# Designing a minibinder against the 8.4 kDa cro protein

The site on the 8.4 kDa cro protein posed a problem of mixed chemistry. Tryptophan, leucine and isoleucine lay among arginines and an aspartate, so a binder had to cover nonpolar surface while accommodating the charges beside it.

Target sequence: MTSIAPPLPDASATTIEALIQDCGGVSVVARALKLSRQSVWEWLERGRLPWSELDGRTQYAPVLAGMQRELSLSVDDIRRIGLTI

Starting 76-residue minibinder: MSEERERILRGFFTLMRMMMEEVGPIPEVERKFRRMAEELASNSSLSEEQLKEILFELLTEFYKELRREAAKLKSQ

The predicted pose of the binder on its target:
Amino acid sequence: MTSIAPPLPDASATTIEALIQDCGGVSVVARALKLSRQSVWEWLERGRLPWSELDGRTQYAPVLAGMQRELSLSVDDIRRIGLTI
Amino acid sequence: MSEERERILRGFFTLMRMMMEEVGPIPEVERKFRRMAEELASNSSLSEEQLKEILFELLTEFYKELRREAAKLKSQ
Repeated sequence: MTSIAPPLPDASATTIEALIQDCGGVSVVARALKLSRQSVWEWLERGRLPWSELDGRTQYAPVLAGMQRELSLSVDDIRRIGLTI
Repeated sequence: MSEERERILRGFFTLMRMMMEEVGPIPEVERKFRRMAEELASNSSLSEEQLKEILFELLTEFYKELRREAAKLKSQ
């Protein structure tokens, strides 16, 4: 039963760009979160979610987790994107 | 300690520095969390994945404490 198929991407390898594309793209994500497209572009440029997501002032990661099409990152996985730990 | 563990620890310190650049440095909070991270990275009983998981939780607590202490100074 052991498969030789490529391993699934792990959370440490997933980029914000890959996640946003899997969620339907910048415009779709911005609309879903009630944010400007510029805000989502800033995440792409930085390679991470804003620090407010870490301390609970925002809850973007739970919404993104529910929007994934092919990926299956957890909320914590999404919050870690770009943090190198 | 292994090369990978050193890289993980340096990543943690880099994130602490970035957070302090935004919020403001609080030396005693920085020293406390730096020491804790160093002890965790040196703990051979932790796998690299376990170390990453624990350091991520530690980073979250650092940010919260950093913000709390910085807010106290601004209110003085």

The binder faced the site with helices 1 and 3. The target presented W51, L54, D55 and R80 from helices, and R48, R57, L83, T84 and I85 from loops. All structures and binding changes here were computed, and none was measured. Each variant was built on, and compared with, the best design up to that point, called the baseline. Substitutions always refer to the binder.

## The nonpolar patch and the target's W51

The F56->D variant's affinity probably sank below the baseline. In helix 3, F56 had rested against the target's L54, R80, L83 and I85, and with aspartate no reliable complex emerged. A short, charged side chain was presumably a poor cover for this largely nonpolar patch.

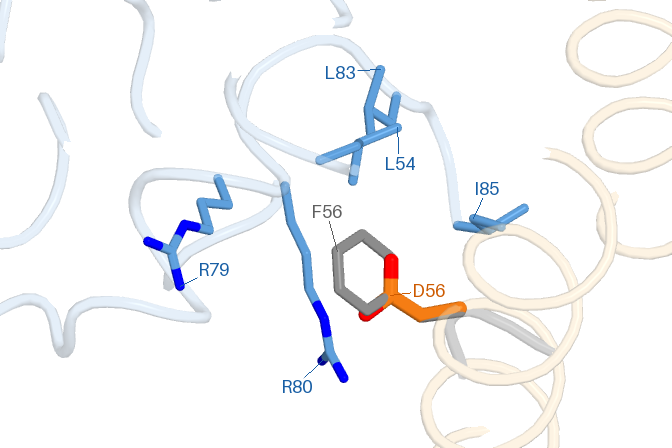
F56->D overlaid on the earlier complex near target L54, R80, L83 and I85, with the old side chain gray, the new one orange and target residues blue. Throughout, dashed lines are the polar contacts of just the one model drawn; the description keeps to bonds found in a majority of the models.

For E22->D, the prediction was a large improvement over the baseline. The helix 1 glutamate had hydrogen-bonded to the target's W51, whereas the shorter aspartate lay against it. Binder I8 and L55 now reached target I85 and binder T60 met target L54, while binder F56 left L54 and L59 left I85. The gain may have come from this resettling more than from any one contact. D22 was carried forward.

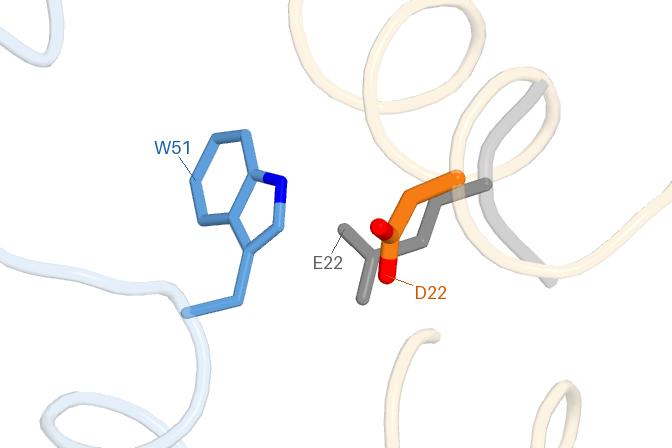
E22->D beside target W51.

## Helix 3 and its neighbors in helix 1

The Y63->Q variant was predicted to bind far worse. The helix 3 tyrosine had covered the target's W51 and D55 and hydrogen-bonded to its R57. The binder now docked differently, with glutamine only grazing target T84 and I85. Losing nonpolar surface next to the tryptophan plausibly unseated it.

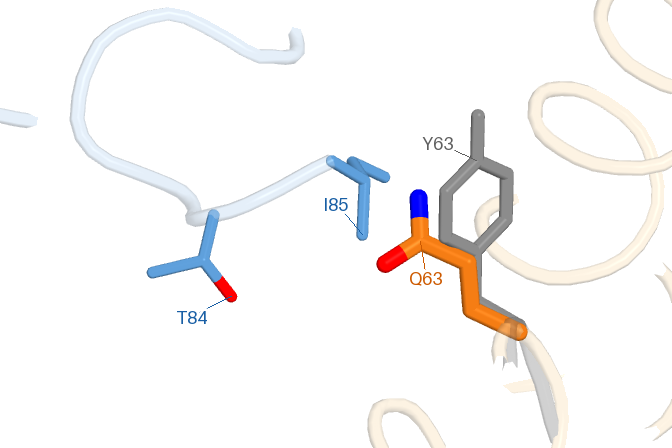
Y63->Q near target T84 and I85, with the old binder overlaid on the new arrangement.

The K52->L variant's affinity probably fell far below the baseline. The helix 3 lysine had leaned on the target's I85, and leucine left the binder without a dependable placement. That contact alone did not explain the loss, although a branched side chain may have fitted less well than a flexible, unbranched one.

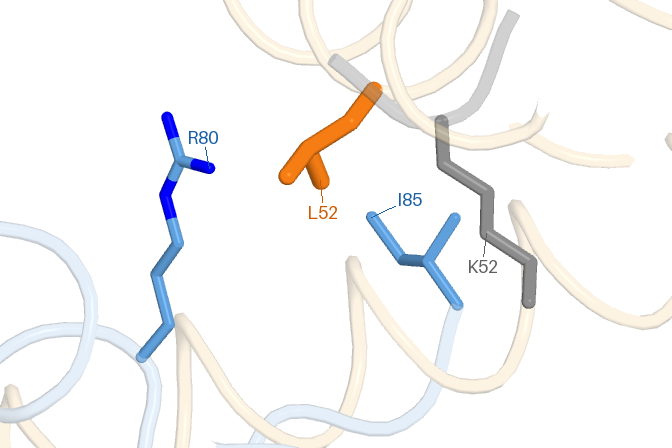
K52->L overlaid on the earlier complex near target R80 and I85.

Combining F12->M with E53->L brought a steep predicted decline. In helix 1, F12 had only brushed the target's T84 and I85, while E53 in helix 3 had formed a salt bridge with target R80. No convincing complex was found. The missing charge pair was the likelier cause, though this variant could not separate the substitutions.

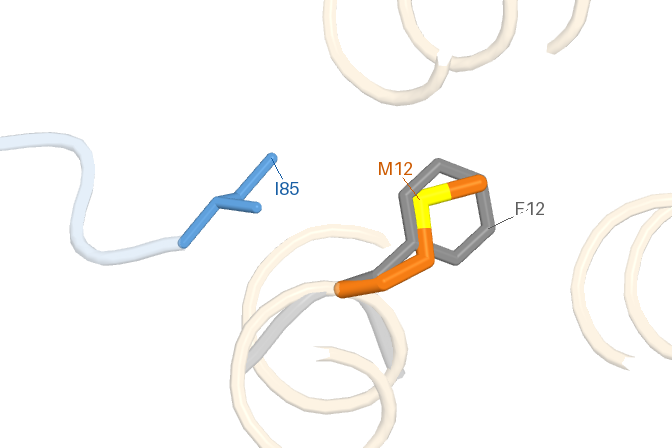
F12->M overlaid on the earlier complex near target I85.

With M18->E and K52->M, the binder was expected to bind about as well as before. In helix 1, M18 had lain against the target's W51, which glutamate scarcely reached. M52 kept the lysine's contact with target I85, suggesting that an unbranched chain could serve there without a charge. Neither substitution was kept.

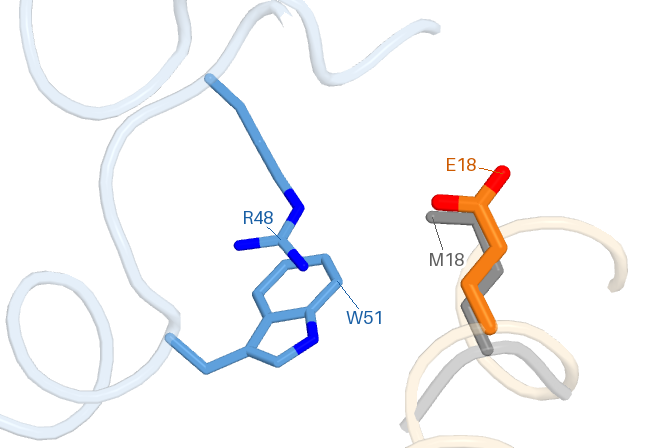
M18->E near target R48 and W51.

The F56->I variant's affinity probably dropped below the baseline. Isoleucine touched the same target residues as phenylalanine had: R80, L83 and I85. Nonpolar character alone therefore seemed insufficient, and the broad aromatic ring may have filled the space better.

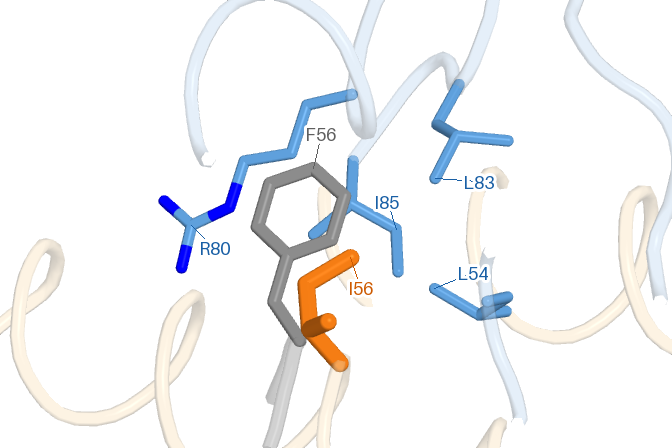
F56->I among target L54, R80, L83 and I85.

## The charged edges at the target's D55 and R80

For Y63->K with R67->N, the forecast was a large decline. Besides the tyrosine's contacts, the pair removed a helix 3 salt bridge between R67 and the target's D55. The binder adopted another orientation, with K63 against target I85 and N67 making no lasting contact. Either loss could have dislodged it.

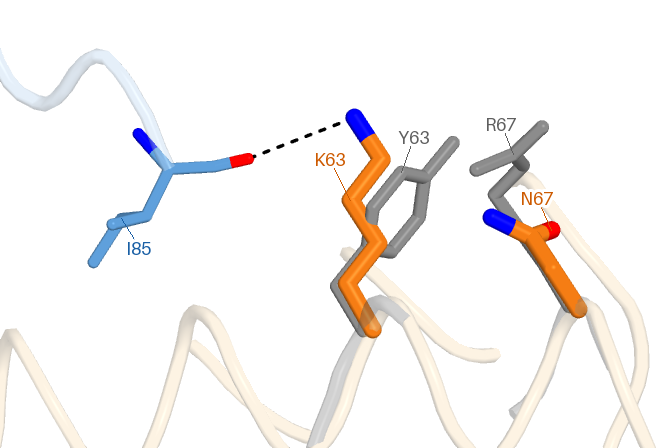
Y63->K and R67->N near target I85, with the old binder overlaid on the new arrangement.

The Y63->D and R67->W variant was also modelled as binding far worse, and its placement could not be trusted. Where tyrosine and arginine had engaged the target's W51, D55 and R57, it offered an acid and a bulky neutral ring. Repulsion from target D55 may have compounded the lost salt bridge.

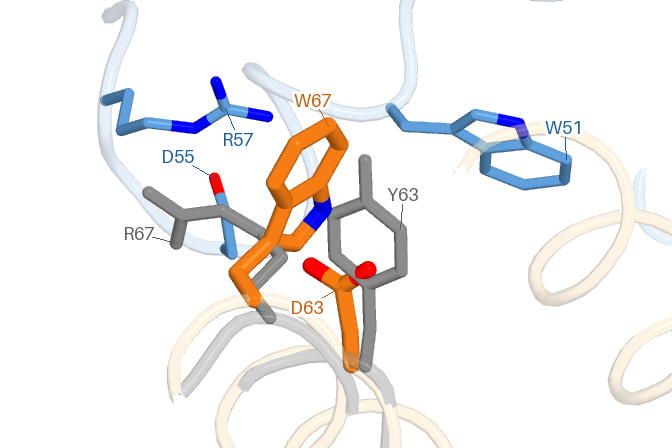
Y63->D and R67->W overlaid on the earlier complex near target W51, D55 and R57.

With E53->R and Y63->W, affinity probably sank far below the baseline. W63 still covered the target's W51 and D55, hydrogen-bonding to D55 instead of R57. R53, however, hardly met target R80, and binder L59 and T60 lost target L54. New hydrogen bonds from binder G11 and D22 apparently did not compensate. The charge reversal was a natural suspect, but tryptophan's bulk could also have mattered.

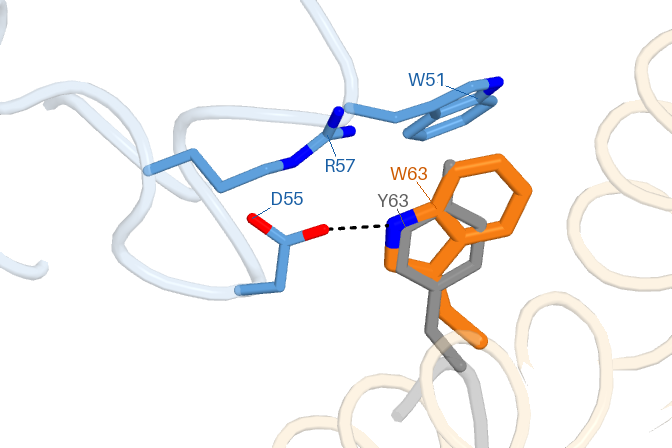
Y63->W beside target W51, D55 and R57.

E53->V alone gave a large predicted decline. Valine lost the salt bridge to the target's R80 and found no stable partner. Binder F12 and F56 picked up contacts, but K52, L55 and T60 lost theirs. This isolated position 53 and suggested that its acid helped hold helix 3 in place.

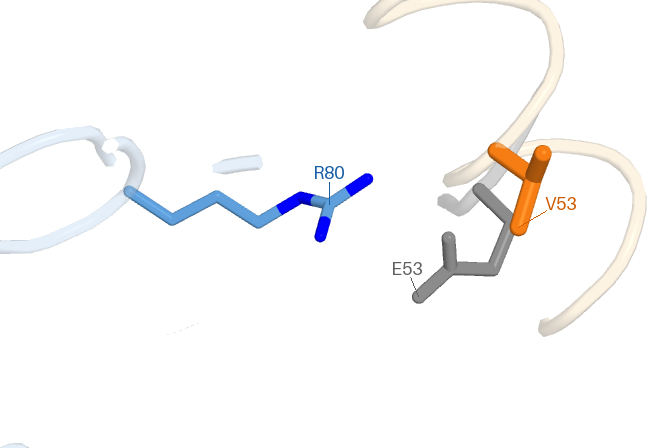
E53->V near target R80.

The R67->T variant was predicted to bind more weakly. Arginine had paired with the target's D55 while lying against the like-charged R57, and threonine held on to neither. The salt bridge seemed worth more than any repulsion it brought.

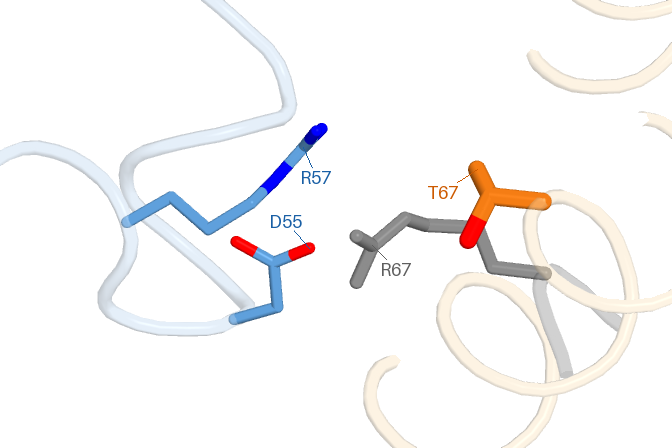
R67->T near target D55 and R57.

## Packing around the target's L54 and W51

The T60->F variant's affinity probably ended far below the baseline. The small helix 3 threonine had sat against the target's L54, and phenylalanine yielded no credible complex. There was likely too little room for a ring.

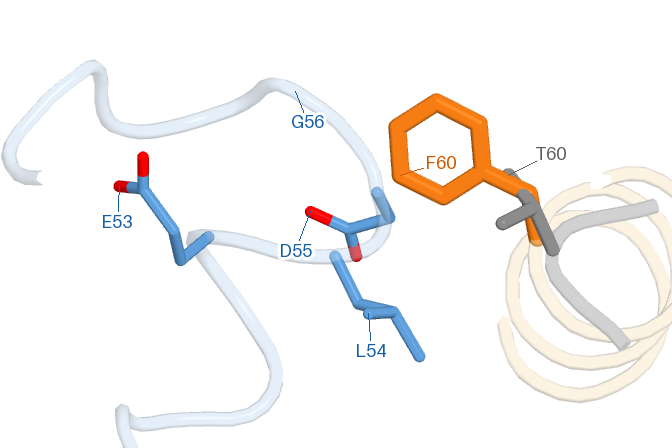
T60->F overlaid on the earlier complex near target E53, L54, D55 and G56.

For G11->N with M19->I, both in helix 1, the prediction was an improvement. Glycine had scarcely reached the target's T84 and I85, whereas asparagine rested on I85. Isoleucine kept methionine's contact with target W51, and binder F56 and Y63 gained target L54. Closer packing may have helped, but neither substitution could be credited alone. Both joined the baseline.

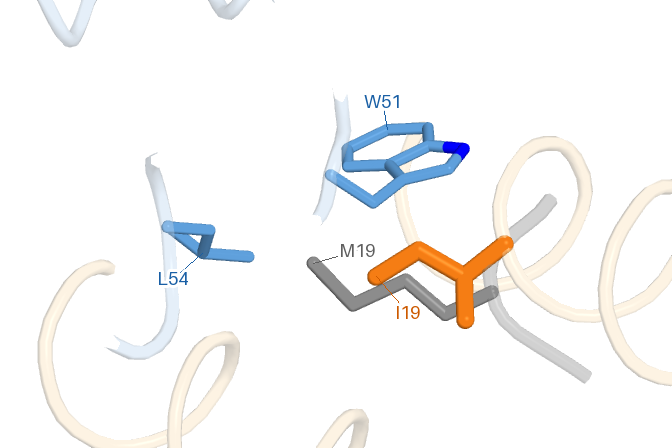
M19->I beside target W51 and L54.

The Y63->L variant was expected to bind better. Leucine gave up the hydrogen bond to the target's R57 but stayed against its W51, L54 and D55. Binder N11 gained target T84, while binder F56 left target L54. Taken with the other variants at position 63, this suggested that a well-fitting nonpolar group mattered more than a ring or a hydrogen bond. L63 was carried forward.

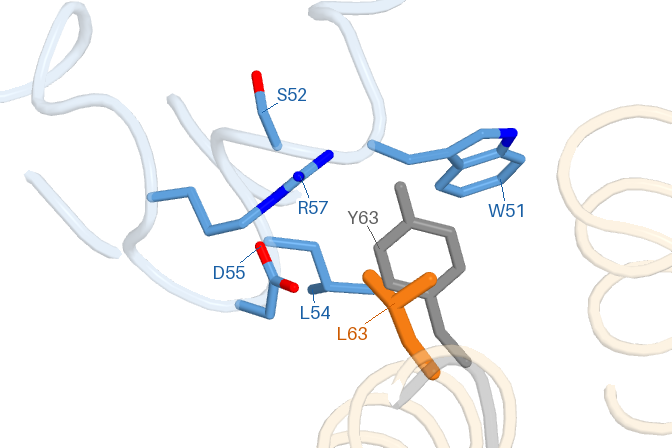
Y63->L among target W51, S52, L54, D55 and R57.

## Contacts at the target's I85 loop and R48

With I8->M and F56->Q, affinity probably fell far below the baseline. In helix 1, M8 retained isoleucine's contact with the target's I85. Q56 hydrogen-bonded to target R80 but no longer covered L83, and binder E53 lost its salt bridge to R80. Binder N11 and L59 also shed contacts. The result fitted a preference for a ring at 56, though M8 may have contributed.

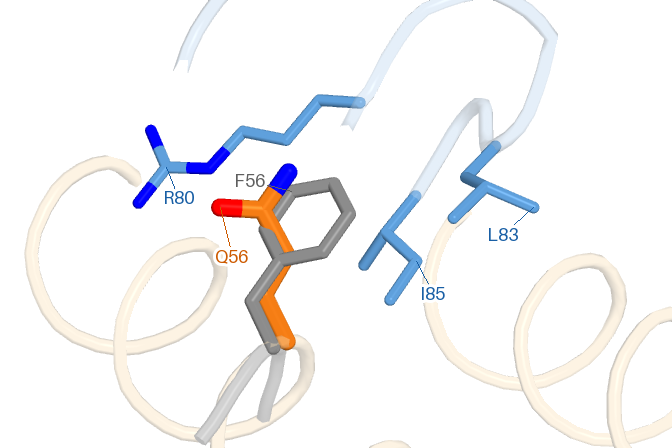
F56->Q near target R80, L83 and I85.

For I8->E with L15->V, the computed result was a large decline. Both helix 1 residues had pressed on the target's I85. Glutamate made no persistent contact, and valine kept target L83 but exchanged I85 for W51. Binder N11 and K52 also left I85. Although binder L59 reached it and N11 hydrogen-bonded to the backbone of target T84, the thinner cover over I85 probably dominated.

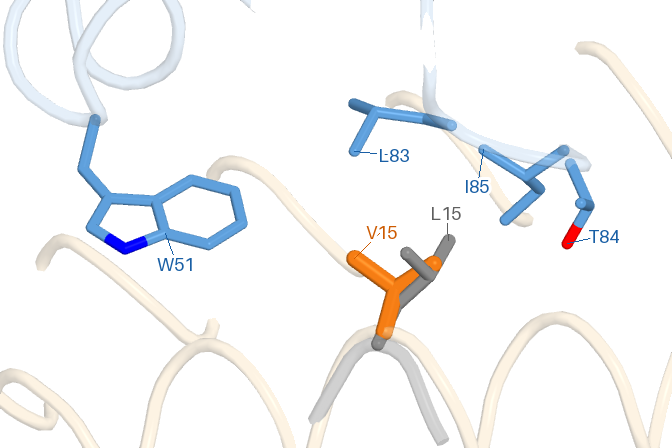
L15->V near target W51, L83, T84 and I85.

The I19->E and R67->E variant was predicted to bind far worse. E19 left the target's W51 for a salt bridge with its R48, while E67 abandoned target D55 and R57 for W51. The binder shifted, and its I8 and L15 lost target I85. The new charge pair apparently could not repay the lost salt bridge and nonpolar cover.

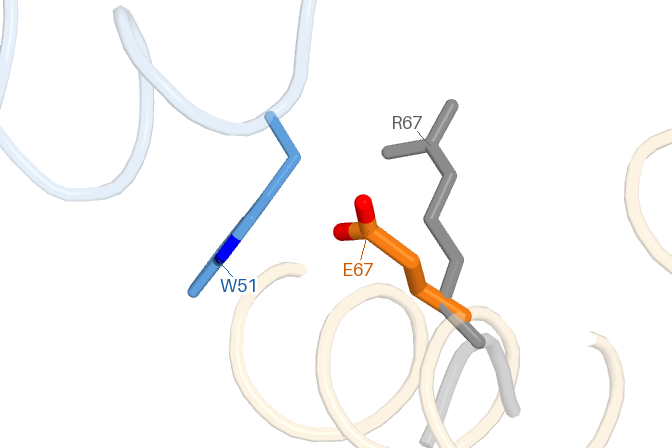
R67->E near target W51, with the old binder overlaid on the shifted arrangement.

With F12->M and F56->Y, affinity probably stayed level with the baseline. Position 12 still only skimmed the target's I85. Tyrosine preserved the ring's contacts with target R80, L83 and I85 and added hydrogen bonds to the backbone of L83 and I85, while binder I8 and N11 lost some packing. The ring's size seemed to suit the site, but the pair offered no net gain and was not kept.

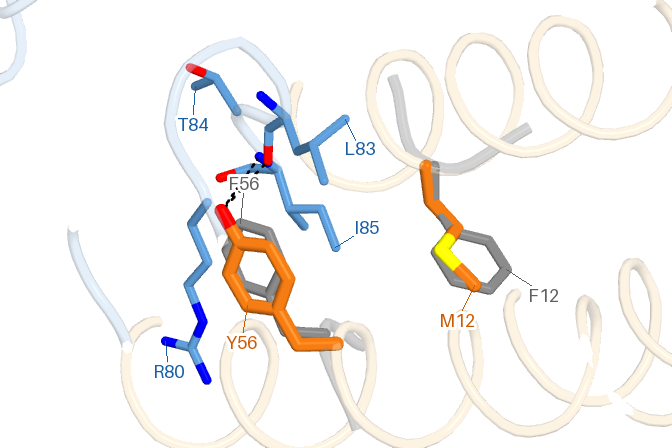
F56->Y and F12->M near target R80, L83, T84 and I85.

## What the predictions favored

The best design carried G11->N, M19->I, E22->D and Y63->L. It was predicted to bind far better than the start, with a confidently modelled interface.

Final sequence: MSEERERILRNFFTLMRMIMEDVGPIPEVERKFRRMAEELASNSSLSEEQLKEILFELLTEFLKELRREAAKLKSQ

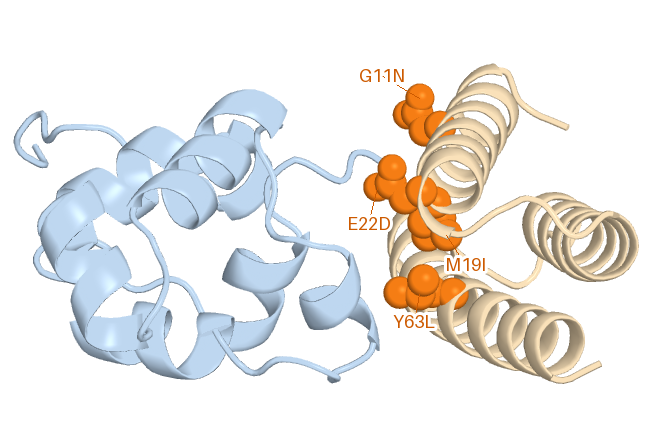
The final complex, with the target pale blue, the binder pale orange and side chains that differ from the start as orange spheres.

The predictions favored nonpolar cover over the target's L83 and I85, centered on an aromatic residue at binder position 56 and supported by I8, L15 and an unbranched chain at 52. Around the target's W51 and L54, they favored leucine at 63, a small residue at 60 and aspartate at 22, which in the final model also paired with target R48. Binder N11 and I19 helped as a pair.

At the edges, the models favored an acid at binder position 53 for target R80 and arginine at 67 for target D55. They disfavored removing or reversing those charges, adding bulk at 60, putting leucine at 52, and placing charged or amide side chains at 56 or 63. New polar contacts did not appear to make up for lost packing or lost salt bridges.